Q: The target is the B chain of giant hemoglobin from Riftia pachyptila: DYVCGPLQRLKVKRQWAEAYGSGNSREEFGHFIWSHVFQHSPAARDMFKRVRGDNIHTPAFRAHATRVLGGLDMCIALLDDEPVLNTQLAHLAKQHETRGVEAAHYDTVNHAVMMGVENVIGSEVFDQDAWKPCLNVITNGIQG

The starting design is an 81-residue minibinder: GPLDDIRDPDPDFNRFLRLLYEGNTRMFLEVSGDPELARRGSDILRRFLKRNKEEYKDLFRDTKGAGDYSEDNEEQFSFEF

Predicted starting complex, target first:
Amino acid sequence: DYVCGPLQRLKVKRQWAEAYGSGNSREEFGHFIWSHVFQHSPAARDMFKRVRGDNIHTPAFRAHATRVLGGLDMCIALLDDEPVLNTQLAHLAKQHETRGVEAAHYDTVNHAVMMGVENVIGSEVFDQDAWKPCLNVITNGIQG
Amino acid sequence: GPLDDIRDPDPDFNRFLRLLYEGNTRMFLEVSGDPELARRGSDILRRFLKRNKEEYKDLFRDTKGAGDYSEDNEEQFSFEF
């Protein structure tokens, strides 16, 4: 069993800072993640019609990808301040309340994020034992 | 003000940042009911906006070109997962 403890939170924050990068690498990072999500779960596109999930190259979907990365960056920054983190997660839960997103969908996104981080920082450095439980803290909080 | 060190020459973008900052600050207070938590959340949000300014400027330009920013589009410009 993996634990998102203080050391894991610090590792995630450090590795995220490297993977999240500058503006150019952030666009590529978001594209990588959503390409993998839809390759793994093609049916999931139906949940993203509002943001043009039918074509991930559109400005609407690129804006969606930017918001997801920003939301994740915010939550990761809050991993060491749980009362504020829990407040942000409650807000995100409210936003997701009616979208019909299931646990398997969050698992697919978490996996794509981990693959994206690993792709940037390298398999020798990537710490799955820290990333998986800490991403679960975030996505479980959004699920309520 | 709290956003003075991230001001941009574009006054419309400065208004966007202010609305995003004020809306999320209000959310922290409304959800937590705790002014100290809201202040800490606002601090984190301000630092977030500083480190993500160029990405949010790109978002602002891209969505403006797709037709609309408005106060009612809070979801379009708010954090998402």

How does it sit on the target?

A: All the structures and binding effects described here are computed predictions, not laboratory measurements. The binder uses two helices and a tail. On its first helix, Met27, Phe28 and Val31 cover a target patch that includes Val84, Thr87, Gln88 and His91. On its second, Ile44, Leu45 and Phe48 gather around the target's Met74, flanked by polar links from binder Arg40, Arg51, Asn52 and Glu55. The tail pairs glutamates with target arginines and ends in Phe81, which lies among hydrophobic target side chains.

Q: With that design as the parent, what does the binder mutation Ile44Phe do?

A: Predicted affinity falls sharply. Ile44 rests against the target's Met74 and Leu78, and with phenylalanine there the binder cannot be placed reliably. The larger, rigid ring may be hard to accommodate in this parent.

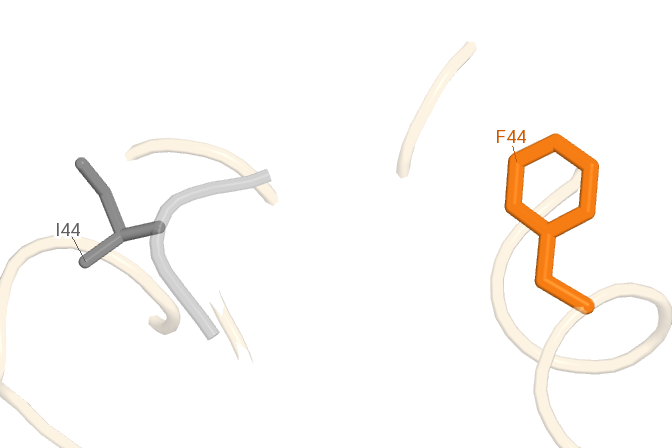
Ile44Phe with the old binder laid onto the new pose, the old side chain gray and the new orange; target residues, blue in close-ups, are too distant to appear. Each close-up shows one of several predicted models, with close polar atoms joined by dashes; a bond that most other predictions lack is treated as absent in the text.

Q: What about Met27Lys, on the first helix?

A: It is predicted to be harmful. Met27 lies against the target's His91, while the lysine variant has no dependable pose. Lysine has similar reach, but its charged tip probably suits the histidine ring less than methionine's nonpolar one.

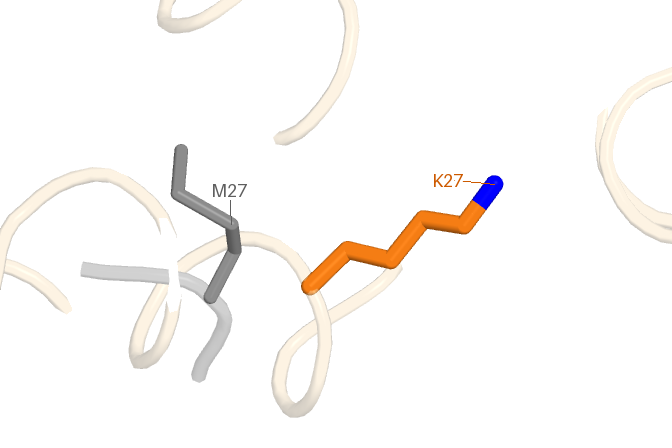
Met27Lys with the old binder overlaid on the new pose and no target residue near enough to draw.

Q: How does Asn52His, on the second helix, fare?

A: By the score it is far inferior. Asn52 hydrogen-bonds to the target's Tyr20, Arg26 and Asp73; the variant's placement is uncertain. A compact amide can donate and accept hydrogen bonds at once, and a ring may be unable to reproduce that geometry.

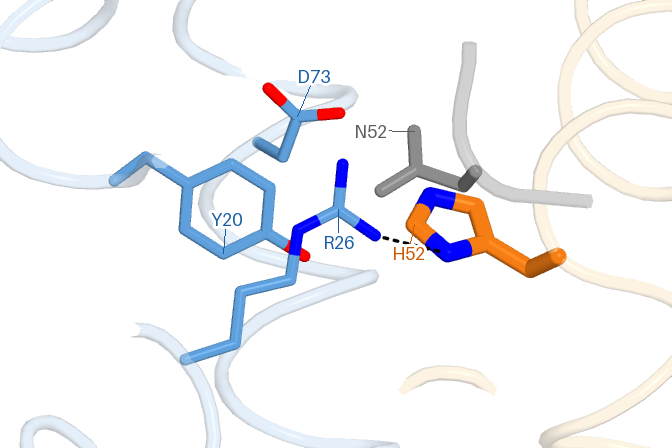
Asn52His beside the target's Tyr20, Arg26 and Asp73.

Q: And Phe81Val, at the end of the tail?

A: It is predicted to be severely damaging. Phe81 nestles among the target's Val68, Leu72, Tyr106, Val109, Thr139 and Ile142, and its backbone hydrogen-bonds to target His96. No trustworthy arrangement emerges with valine, which is hydrophobic but probably too small to fill this pocket.

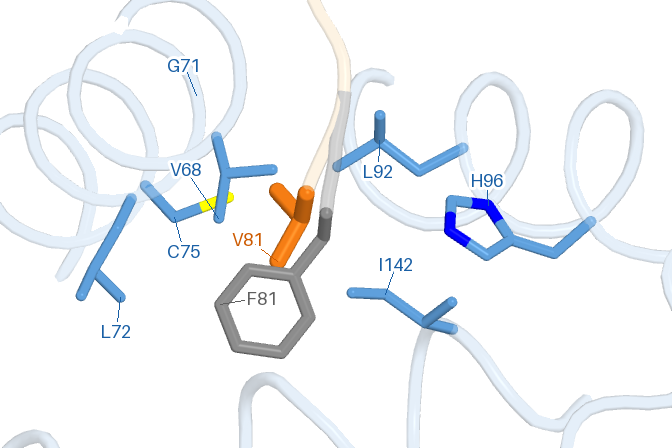
Phe81Val with target residues including Val68, Leu72, His96 and Ile142.

Q: What happens with Asn52Tyr?

A: It is predicted to impair binding greatly. The asparagine's bonds to target Tyr20, Arg26 and Asp73 give way to an unsettled pose. Histidine and tyrosine can both hydrogen-bond, so size and shape seem to matter here as well as polarity.

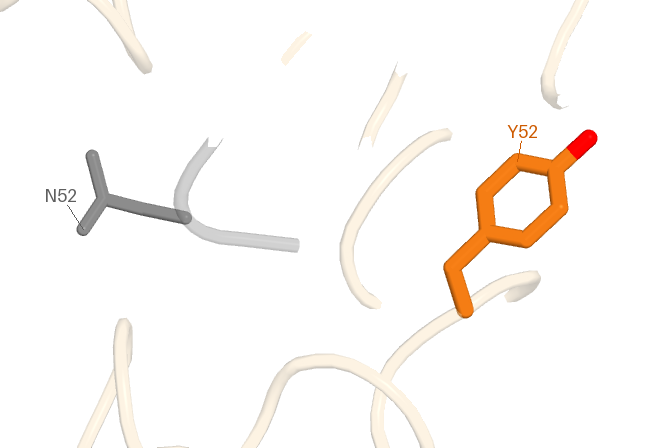
Asn52Tyr with the old binder superimposed on the new pose and no target residue within drawing range.

Q: How does Phe28Trp, on the first helix, compare with the parent?

A: Predicted affinity drops steeply. Phe28 fits against the target's Met74, Val84, Thr87 and Gln88, whereas the tryptophan's contacts cannot be assigned with confidence. Its double ring may be too broad to sit comfortably there.

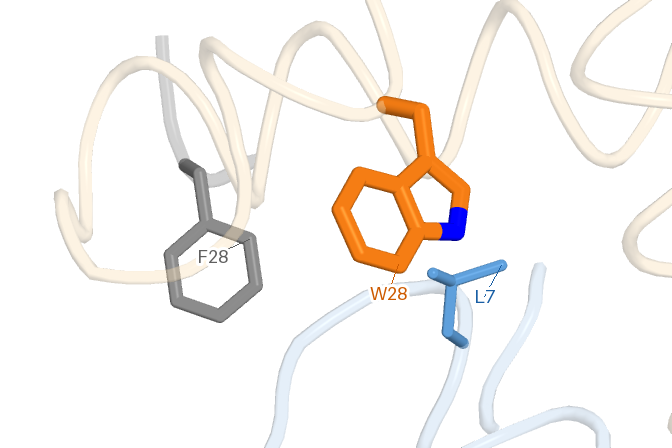
Phe28Trp and the target's Leu7, with the old binder laid onto the new pose.

Q: What does Met27Phe do?

A: This mutation is predicted to be very harmful. Methionine's contact with target His91 has no reliable counterpart in the variant. Since phenylalanine is also nonpolar, hydrophobicity alone seems insufficient, and methionine's slim, flexible shape may count too.

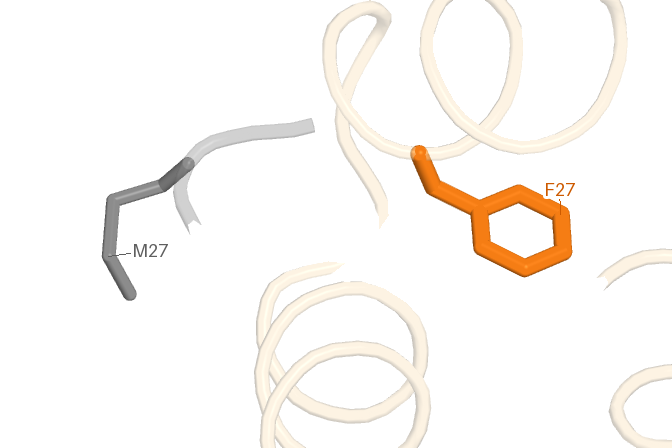
Met27Phe with the old binder overlaid on the new pose and no target residue close enough to show.

Q: And Gly41Tyr, on the second helix?

A: It is much inferior by the score. Gly41 only grazes the target's Met74 and Val84, and the tyrosine variant finds no clear placement. A glycine facing the target may leave room for close approach, which a bulky ring would obstruct.

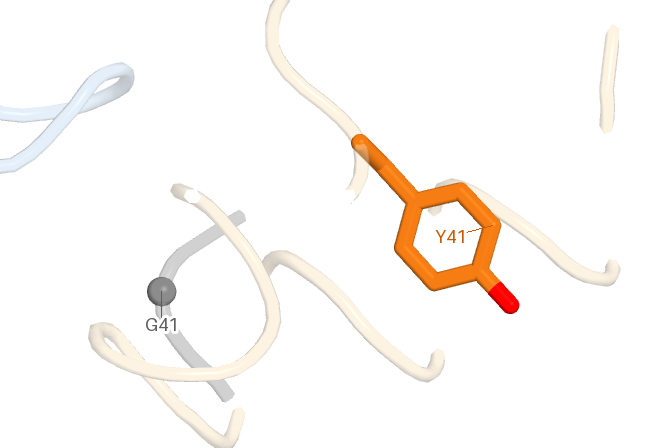
Gly41Tyr with the old binder laid onto the new pose and no target residue near enough to include.

Q: What comes of Glu55Asp, further along that helix?

A: Predicted affinity falls a long way. Glu55 lies against the target's Arg26 and forms a salt bridge with it; with aspartate the pose is doubtful. The charge is unchanged, so the side chain's shorter reach may be responsible.

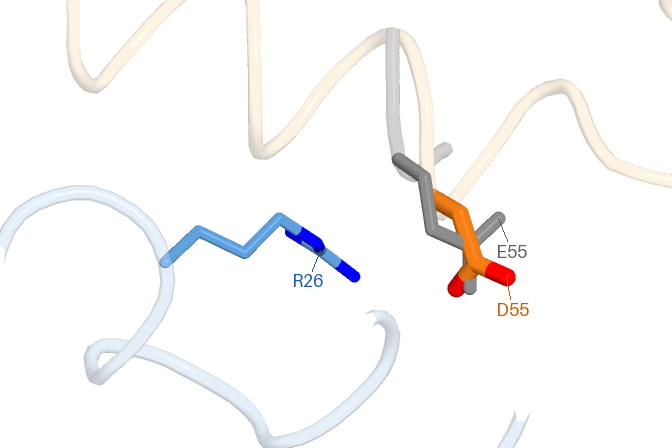
Glu55Asp and the target's Arg26, with the old binder superimposed on the new pose.

Q: How about Arg40Tyr, on the same helix?

A: It is predicted to impair binding. Arg40 forms a salt bridge with the target's Asp81 and leans on its Val84. The variant cannot be positioned with confidence, but tyrosine has no positive charge to offer the aspartate, a plausible cost.

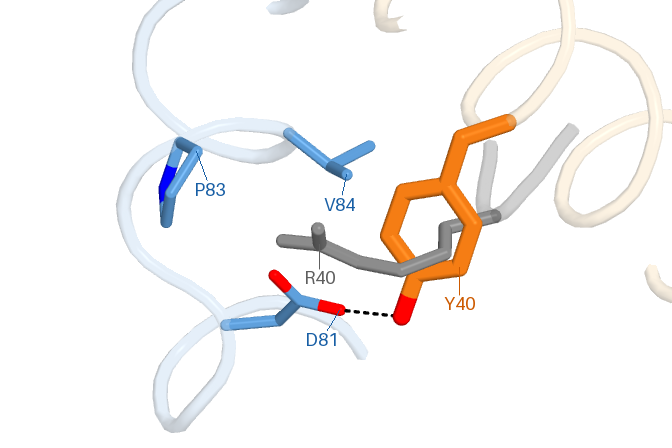
Arg40Tyr with the target's Asp81, Pro83 and Val84.

Q: What happens when Gly41Ala, Glu55Asp and Ser78Glu come together?

A: The combination is probably inferior by the score, so the starting design remains the parent. Ala41, like glycine, just brushes the target's Met74 and Val84. Asp55 keeps the salt bridge to target Arg26 but loses the packing against it. In the tail, Glu78 retains serine's hydrogen bond to target Gln95 and adds packing there. Elsewhere, binder Phe28 loses target Met74 and Val84, while its neighbours pick up other contacts. No mutation can be singled out, and the contacts do not explain why this trial looks milder than Glu55Asp alone.

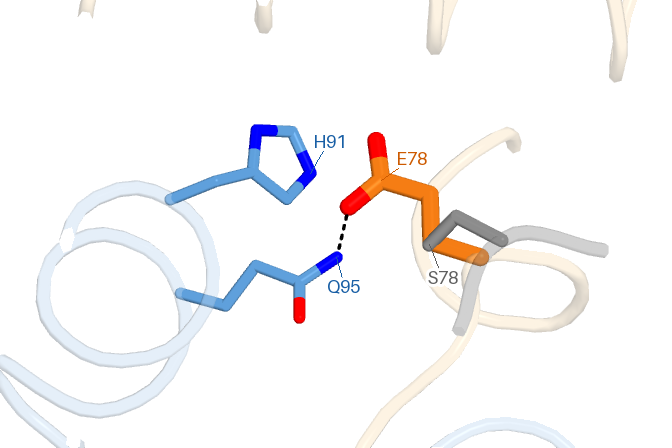
Ser78Glu with the target's His91 and Gln95.

Q: And Met27Glu, Phe28Trp and Ile44Phe as a set?

A: They are predicted to be highly damaging. In the parent, Met27 meets target His91, Phe28 the target patch around Thr87, and Ile44 target Met74 and Leu78. The variant has no credible pose. Both aromatic mutations are predicted to hurt individually in this parent, so the glutamate's share is unknown.

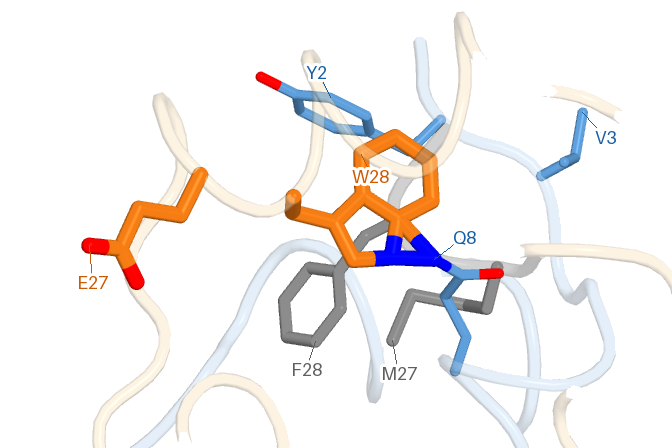
Phe28Trp and Met27Glu with the target's Tyr2, Val3 and Gln8, the old binder laid onto the new pose.

Q: What does Asp62Leu, late in the second helix, do?

A: Predicted affinity rises greatly, and this variant becomes the parent. Asp62 hardly reaches the target's Arg62, whereas leucine settles against both that arginine and target Ala63. An acid might seem the natural partner for arginine, but arginine's hydrocarbon stem and alanine's methyl group offer a nonpolar surface that probably suits leucine better. Contacts also shift elsewhere, with binder Phe28 and Ile44 both losing target Met74.

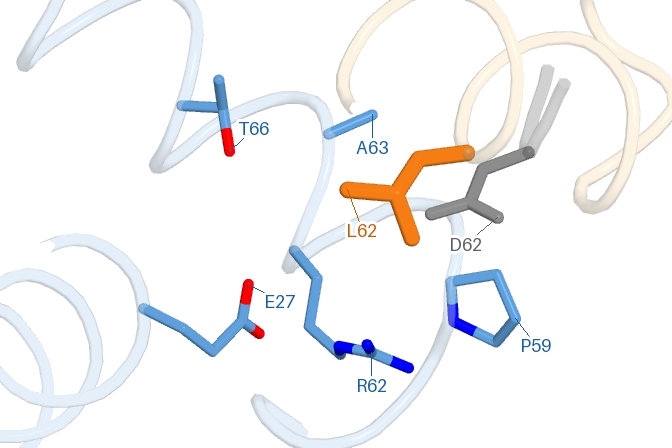
Asp62Leu with the target's Glu27, Pro59, Arg62, Ala63 and Thr66.

Q: On that parent, how does Gly23Tyr in the first helix fare?

A: It is predicted to be helpful and is carried forward with Leu62. Gly23 has no consistent contact with the target, while tyrosine lies against the target's His91. The added ring plausibly extends the patch that binder Met27 covers. Meanwhile binder Arg40 regains target Val84, and binder Ile44 regains target Met74.

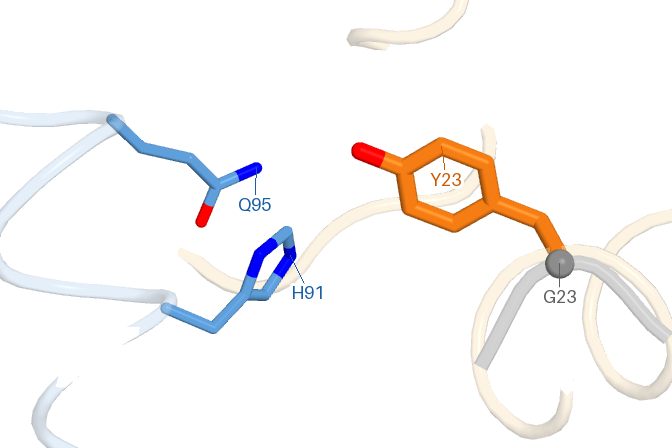
Gly23Tyr with the target's His91 and Gln95.

Q: What about Phe28Trp, Ile44Phe and Phe48Arg together?

A: The set is predicted to be harmful, and the parent stays. Trp28 keeps the target's Met74, Thr87 and Gln88 and adds a hydrogen bond to that glutamine, but loses target Val84. Phe44 adds target Ala77 to isoleucine's partners, Met74 and Leu78. Arg48 trades phenylalanine's packing on target Gly70, Asp73 and Met74 for a salt bridge with Asp73. That bridge may not repay the lost nonpolar contact, though the trial does not isolate it.

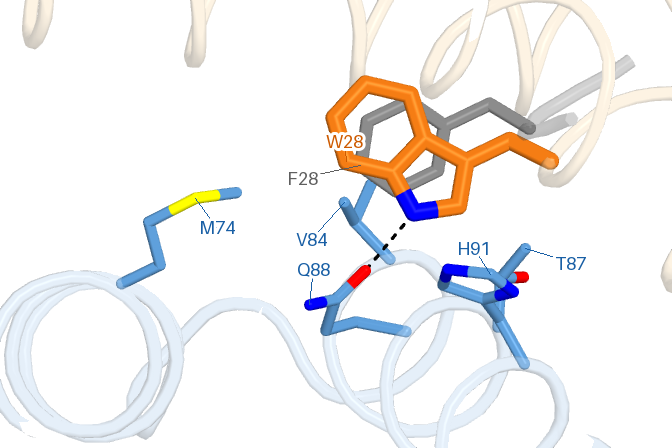
Phe28Trp with the target's Met74, Val84, Thr87, Gln88 and His91.

Q: And Ile44Phe, Asp58Lys and Gly65Glu, all on the second helix?

A: Together they are predicted to improve binding, and all three are kept. Phe44 again adds the target's Ala77 to its Met74 and Leu78 contacts. Neither Asp58 nor Gly65 touches the target steadily, but Lys58 forms a salt bridge with target Glu27 and rests on target Thr66, and Glu65 meets target Pro59. Replacing an acid with a base near a glutamate makes chemical sense, though the credit belongs to the set. Ile44Phe, so costly alone in the starting design, may fit better here or be outweighed by its companions.

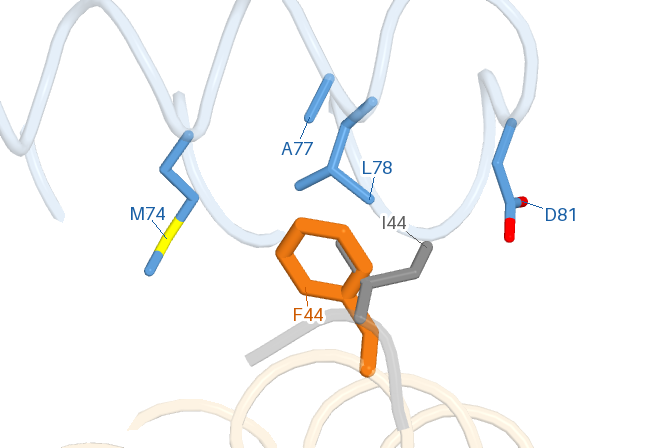
Ile44Phe with the target's Met74, Ala77, Leu78 and Asp81.

Q: Which design is best overall?

A: The one carrying Gly23Tyr, Ile44Phe, Asp58Lys, Asp62Leu and Gly65Glu, whose predicted affinity is far above the starting design's: GPLDDIRDPDPDFNRFLRLLYEYNTRMFLEVSGDPELARRGSDFLRRFLKRNKEEYKKLFRLTKEAGDYSEDNEEQFSFEF

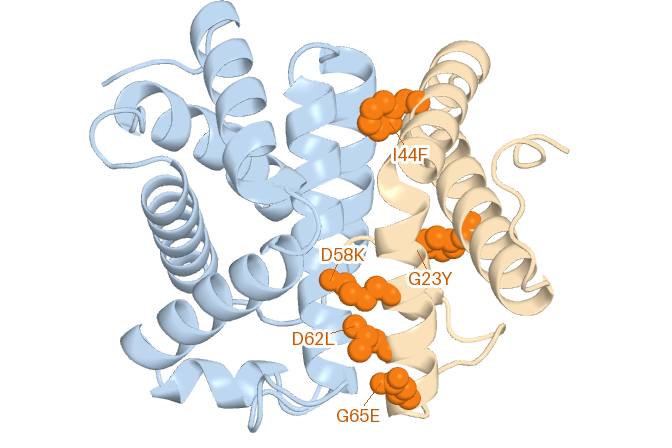
The whole final complex, with the target pale blue, the binder pale orange and the side chains that differ from the start as orange spheres.

Q: What does this target want from a binder?

A: The predictions favor well-fitted nonpolar contacts bordered by matched polar ones. In the confidently modelled final interface, binder Phe81 fills the pocket lined by target Leu72, Tyr106 and Ile142, binder Phe44 and Phe48 cover target Met74, and binder Phe28 meets target Thr87 and Gln88. The target's His91 takes a flexible Met27 and an aromatic Tyr23, which also hydrogen-bonds to it. Binder Leu62, the largest predicted gain from a single mutation, supplies an aliphatic side chain for target Pro59, Arg62 and Ala63.

Among the binder's polar residues, the predictions favor a compact Asn52 and a full-length Glu55 at target Arg26, and a positive Arg40 at target Asp81. Binder Lys58 pairs with target Glu27, and binder Glu80 with target Arg50, Arg67 and Arg99, though neither is tested alone.

On the binder, the predictions argue against rings at 52, tyrosine at 40 or 41, lysine or phenylalanine at 27, tryptophan at 28, and shorter side chains at 55 or 81. Arginine at 48 is suspect, and phenylalanine at 44 is supported only alongside the other mutations of the final design.